The target was a YdbC family protein.

Target sequence: MLLKKIICTVRSGQEETFSIGQEQWKAIENCPGFIAQIGGWVKGRENVAMIAAAWDDLPSYKEFMENAHDPIYERTGQEGTIEKIEVRLDDSDGQGETILNEWLKSQNVSLEQEWSIGT

Starting minibinder sequence: GEYTVTIEDGLIVSASANGKQLLEFPGESAEKVVEALKKLKEAGVKLSGISEEDYDFLFFLISKASFLQ

Computed backbone of the complex, before any changes:
Amino acid sequence: MLLKKIICTVRSGQEETFSIGQEQWKAIENCPGFIAQIGGWVKGRENVAMIAAAWDDLPSYKEFMENAHDPIYERTGQEGTIEKIEVRLDDSDGQGETILNEWLKSQNVSLEQEWSIGT
Amino acid sequence: GEYTVTIEDGLIVSASANGKQLLEFPGESAEKVVEALKKLKEAGVKLSGISEEDYDFLFFLISKASFLQ
Repeated sequence: MLLKKIICTVRSGQEETFSIGQEQWKAIENCPGFIAQIGGWVKGRENVAMIAAAWDDLPSYKEFMENAHDPIYERTGQEGTIEKIEVRLDDSDGQGETILNEWLKSQNVSLEQEWSIGT
Repeated sequence: GEYTVTIEDGLIVSASANGKQLLEFPGESAEKVVEALKKLKEAGVKLSGISEEDYDFLFFLISKASFLQ
């Protein structure tokens, strides 16, 4: 299983635009190999968003990034709202879907229900 | 494997594969980093501790730097 972890620093005043855009990622729900995505804002750091996603494997994720991602991202309008983004990918063995919630909880994230996909 | 890319104001701040950082790229655009990595590969230079598979995937991620959400 591939884990994707995203840490976004959102530009001051762009948080609502970012959040509305994040809801549009629901379009990935039926992408081959997609499992789940959740996220929210870090408590006490209102401009920092964290998102965690699970995919079957690196090939499925690569197919998504090559064929489906860019048109969705363009529709979200999120590019202009992001000051800094860190993306982490990890396909280590023995990881389960519960890691998404565990990671976000450890980062003190308040989950945004409207950002949830596949749960 | 573990892969990390950090982008700030449209520029690559850092990139790593399995804890091995590509330290040549602070403040460079993804296009320039992709060009530099391509030249290193053509010259037969291997990045220390990075397998060819990890290199190719990190190269793929860096080429998508504007779209990593």

All structures and effects on binding described here came from computation, not from experiment.

The first step, G1D+T6V+S66Y+Q69N, made predicted binding much weaker. At the binder's C-terminus, the shorter N69 kept a hydrogen bond to target Q22 and added one to Q78, but no longer reached K4 or W25. At the other end, D1 placed a negative charge beside target D91. Either change could have contributed, whereas positions 6 and 66 kept their contacts.

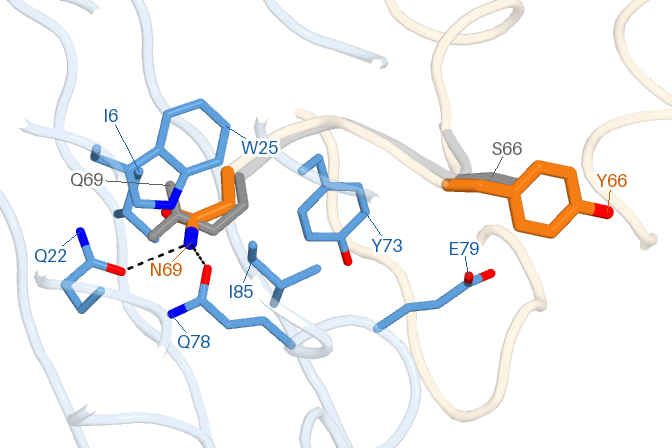
Q69N and S66Y near target Q22, W25, Y73 and Q78, with old side chains gray, new ones orange and target residues blue. The close-ups each come from a single predicted structure, whose polar contacts are dashed; some don't hold up in repeat predictions, and the text doesn't count them.

Predicted binding was also much weaker with G1T+V5Y+E8Y+D9Y. The binder's first strand kept its backbone pairing with the target, but Y9, just beyond it, gave up the salt bridge to target R11. Binder L68 and Q69 also lost contact with target V87 and Y73, respectively, suggesting a disturbance that reached the tail.

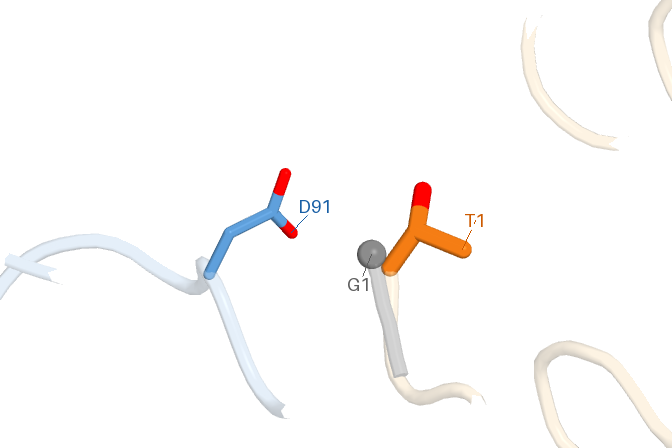
G1T beside target D91.

G1Q+F67R left predicted binding essentially unchanged. In the binder's tail, R67 still lay against target D70 and Y73 and formed a salt bridge with E74, but lost the phenyl ring's packing against H69. Q1 lost a hydrogen bond to target D91, so gains and losses may have cancelled. The starting design remained the parent sequence.

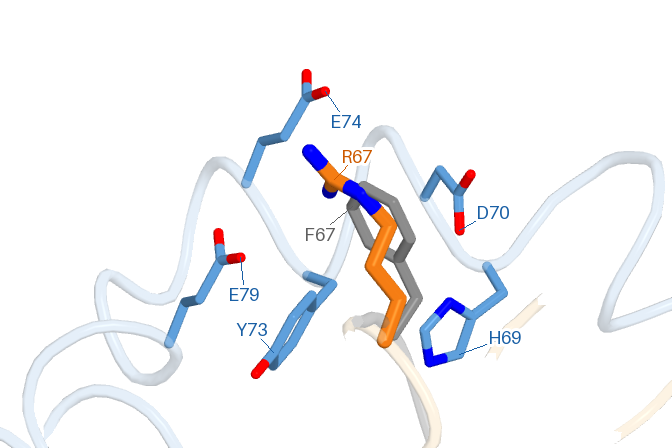
F67R among target H69, D70, Y73 and E74.

Y3E+E8K, both in the first strand, weakened predicted binding. Although K8 removed a like-charge pairing with target E83, E3 lost the aromatic ring's contact with the hydrophobic target L89, and binder G1 lost its hydrogen bonds to target D91. Loosening this end of the strand probably outweighed any electrostatic relief.

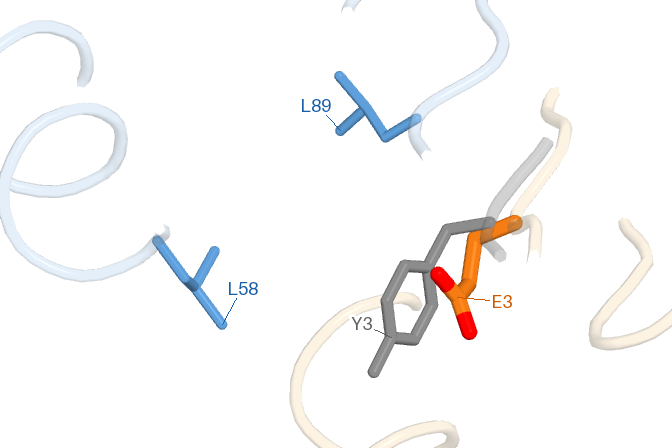
Y3E near target L58 and L89.

T6I+D9N strengthened predicted binding and became the parent sequence. I6 lay against target K84 and E86, as threonine had, while N9 exchanged the salt bridge with target R11 for a hydrogen bond. Isoleucine suits a strand and may have covered the aliphatic stems of those charged neighbours better, but neither replacement was tested alone.

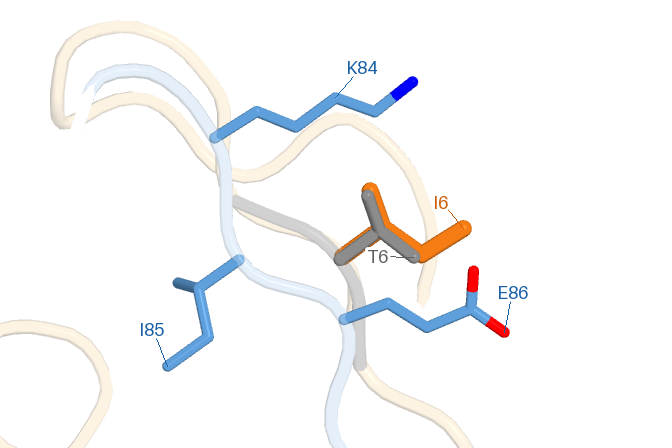
T6I across from target K84, I85 and E86.

With L61F+L68W, predicted binding was weaker. Both aromatic side chains reached target V87, but position 68 lost its backbone hydrogen bond to target K4. Binder Y3 also parted from target L89, and binder F57 from target Y61, so the added bulk may have displaced neighbouring side chains.

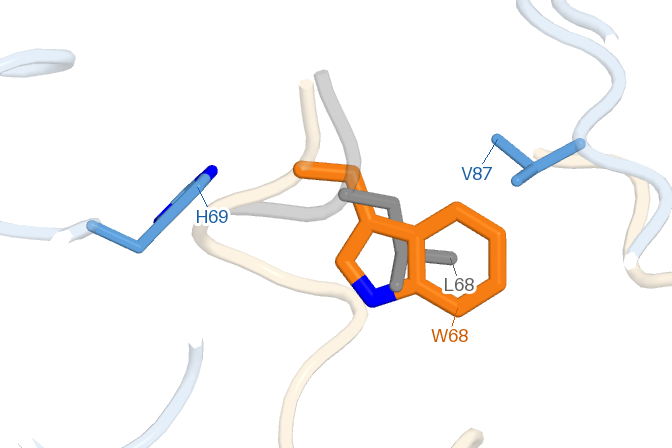
L68W near target H69 and V87.

The next step, T4V+I7V+A15L+F67R, gave much stronger predicted binding and was carried forward as the parent sequence. V4 touched target R88 as well as E86, binder E2 also settled against R88, and R67 again formed a salt bridge with target E74. V7 kept only its backbone bond to target I85, and L15, in the second strand, had no persistent target contact. No single replacement could be credited, particularly as F67R had brought no net gain alongside G1Q.

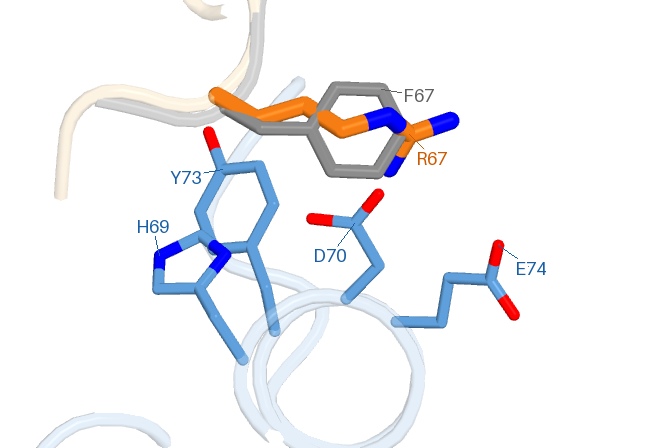
F67R beside target H69, D70, Y73 and E74.

G1A+Y3R+N9T+F60N weakened predicted binding sharply. The complex could not be modelled reliably, leaving the new contacts unknown. In the parent sequence, Y3 had covered target L89, and F60, on the second helix, had rested against target K62, M65 and E66. Removing both rings was a plausible cause.

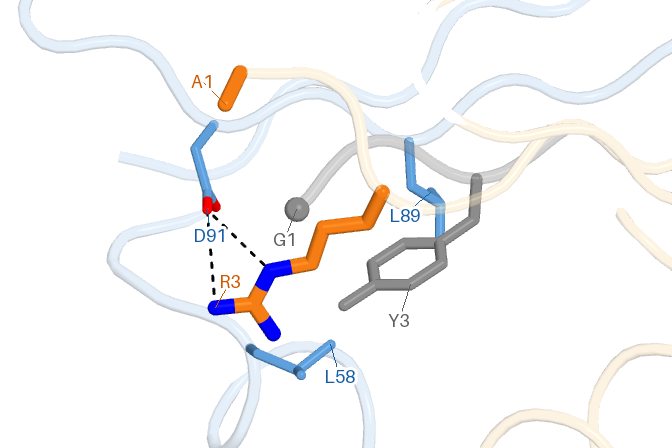
Y3R and G1A with target L58, L89 and D91.

Much weaker predicted binding also followed G1Q+K20I, again without a dependable placement of the binder. G1 had hydrogen-bonded to target D91, whereas K20, in the third strand, had made no lasting target contact. Because G1Q had been tolerated alongside F67R, an effect of K20I on the binder's fold was possible, though unproven.

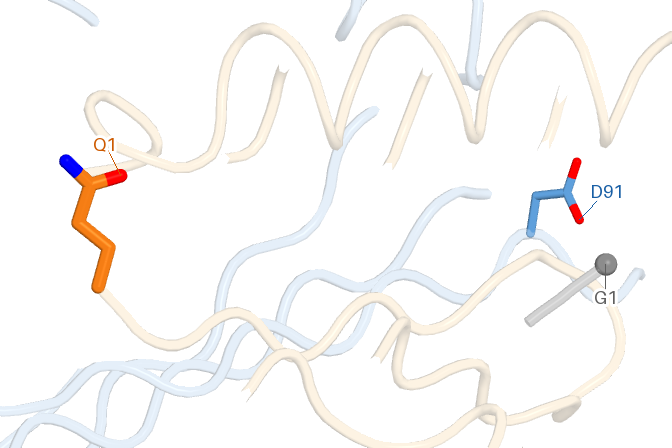
G1Q near target D91, with the variant superimposed on the earlier design's pose.

For G27V+K32E, predicted binding was far weaker. Neither binder position engaged the target before or after, and only the contact between binder E2 and target D90 disappeared, so the interface offered little explanation. Replacing a loop glycine or reversing a charge in the first helix may have strained the binder itself.

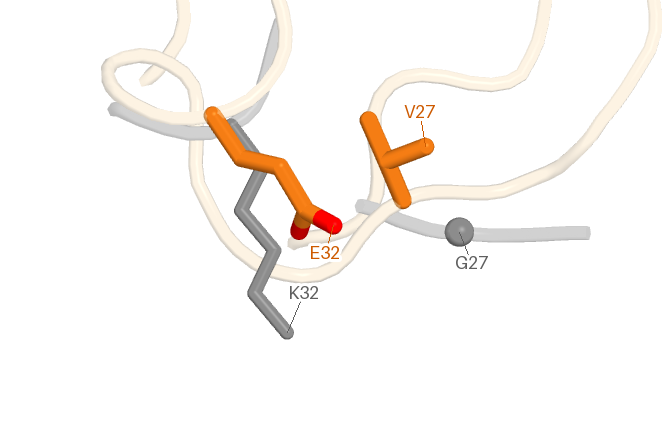
G27V and K32E, with the old binder superimposed on the new pose and no target residue close enough to draw.

I6Y+F57V made little difference to predicted binding, and the parent sequence was retained. Y6 touched target E86 but no longer K84. On the second helix, F57 had contacted target L58, Y61 and L89, while V57 only grazed L58. Binder V7 gained contact with target I85, but the contacts did not readily explain why the losses were tolerated.

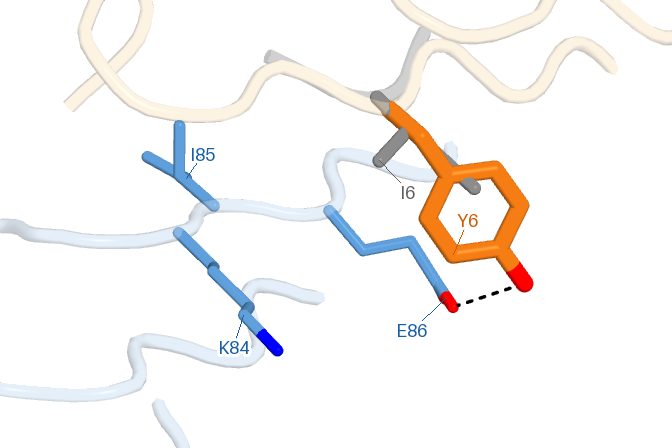
I6Y opposite target K84, I85 and E86.

Restoring the first strand's threonines with V4T+I6T made predicted binding weaker. Position 4 lost target R88 and position 6 lost target E86. The salt bridges from binder E2 to target R88 and from binder K64 to target D70 also disappeared. This supported a joint benefit from hydrophobic side chains at 4 and 6, even opposite charged residues.

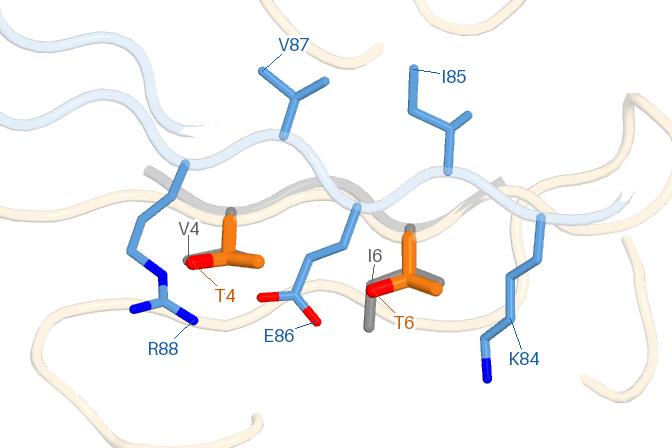
V4T and I6T along target residues K84 to R88.

E2R+V4I+F57W+F60L resulted in weaker predicted binding. R2 traded the salt bridge with target R88 for one with D91, which lost its hydrogen bonds to binder G1. W57 additionally reached target K62, but I4, L60 and the unchanged L61 lost target E86, M65 and L89, respectively. The new interactions apparently did not compensate.

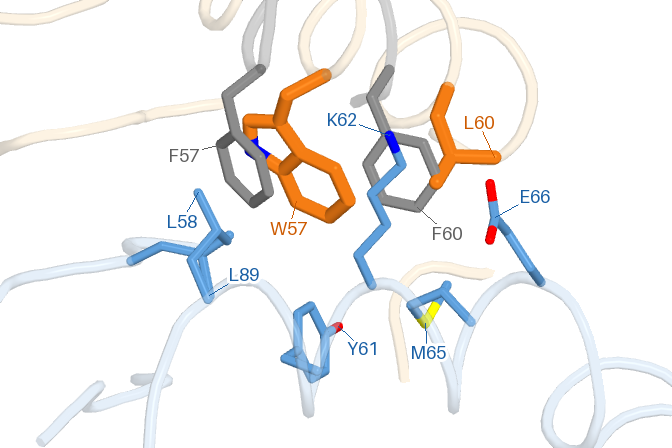
F57W and F60L against target L58, Y61, K62, M65, E66 and L89.

Predicted binding weakened with V7M+K64Y. M7 added side-chain contact with target I85. On the second helix, Y64 lay against target M65 and E66 but lacked the lysine's salt bridge to D70 and its hydrogen bond to the M65 backbone, suggesting that this site preferred a positive charge.

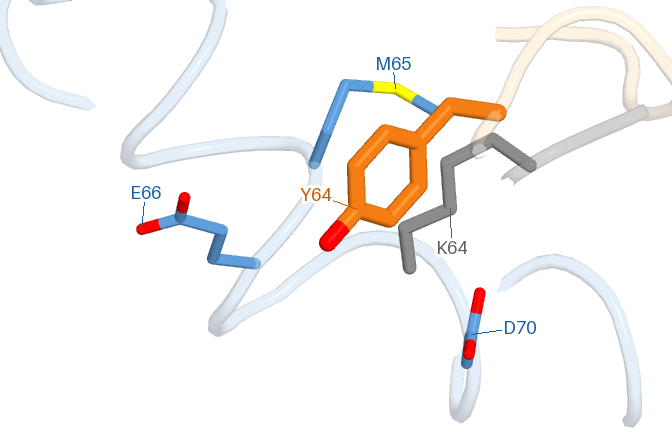
K64Y near target M65, E66 and D70.

A30P+K64R gave predicted binding comparable to that of the parent sequence and was not kept. R64 reproduced the lysine's interactions with target M65 and D70, consistent with either long, basic side chain serving there. Position 30, in the first helix, remained without a stable target contact.

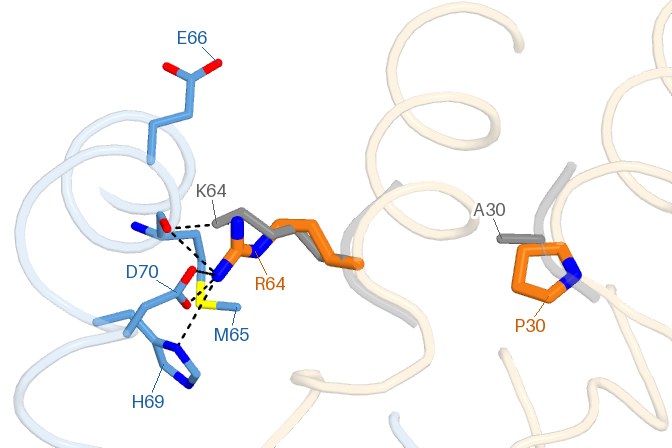
K64R and A30P, shown with target M65, E66, H69 and D70.

After V7E+Q69H, predicted binding was again about the same, and the parent sequence stood. E7 preserved the backbone pairing with target I85 and leaned against that residue. The binder's new H69 kept target Q22, W25 and Y73 and reached F18, while losing the hydrogen bond to Q78. Histidine seemed able to fill much of glutamine's mixed polar and packing role.

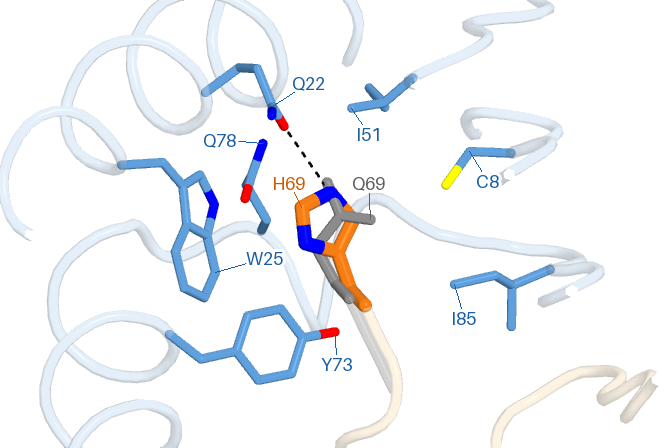
Q69H among target Q22, W25, Y73 and Q78.

E2M+V5S+F60L+S66Q made predicted binding much weaker and yielded no trustworthy arrangement of the complex. M2 could not have supplied the former salt bridge to target R88, serine favors strands less than the valine that had paired with target V87, and L60 lacked the ring that had met target M65. Position 66 had only skimmed the target. The individual contributions could not be separated.

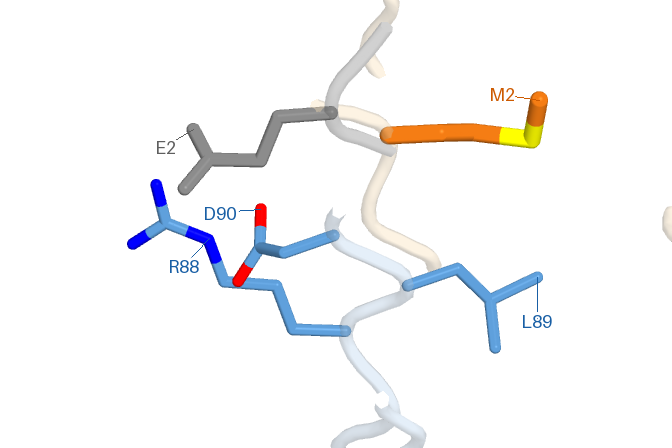
E2M near target R88, L89 and D90.

The best design overall came from the seventh step and carried T4V+T6I+I7V+D9N+A15L+F67R. Its predicted binding was much stronger than that of the starting design, and its interface was modelled with confidence.

Final sequence: GEYVVIVENGLIVSLSANGKQLLEFPGESAEKVVEALKKLKEAGVKLSGISEEDYDFLFFLISKASRLQ

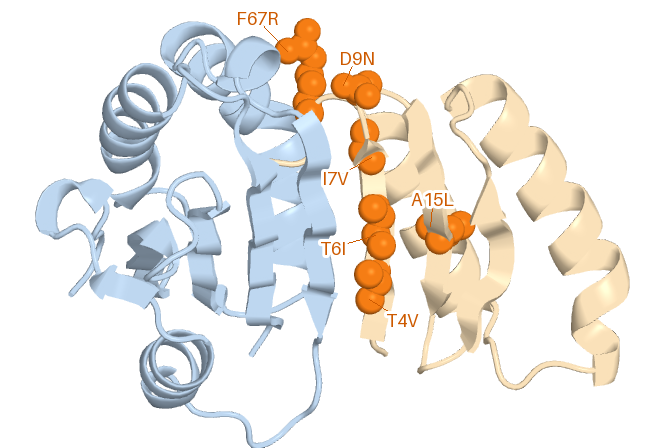
The final complex, with the target pale blue, the binder pale orange and side chains that differ from the start as orange spheres.

Taken together, the predictions favored a binder whose residues 1 to 9 paired through the backbone with target E83 to D91. Along this stretch they favored Y3 over target L89, hydrophobic β-branched residues at 4 and 6 against target K84, E86 and R88, an acidic residue at 2 near target R88, and a small polar residue at 9 near target R11. On the second helix and tail, the preferred set was F60 against target M65, leucines at 61 and 68, lysine or arginine at 64 for target D70, R67 for target E74, and glutamine or histidine at 69 beside target Q22 and W25. Positions 7 and 57 appeared more permissive. Although every step combined replacements, the predictions argued against removing the rings at 3 and 60, enlarging 61 and 68 together, losing the charge at 64, shortening residue 69, or assuming that positions away from the interface could be changed freely.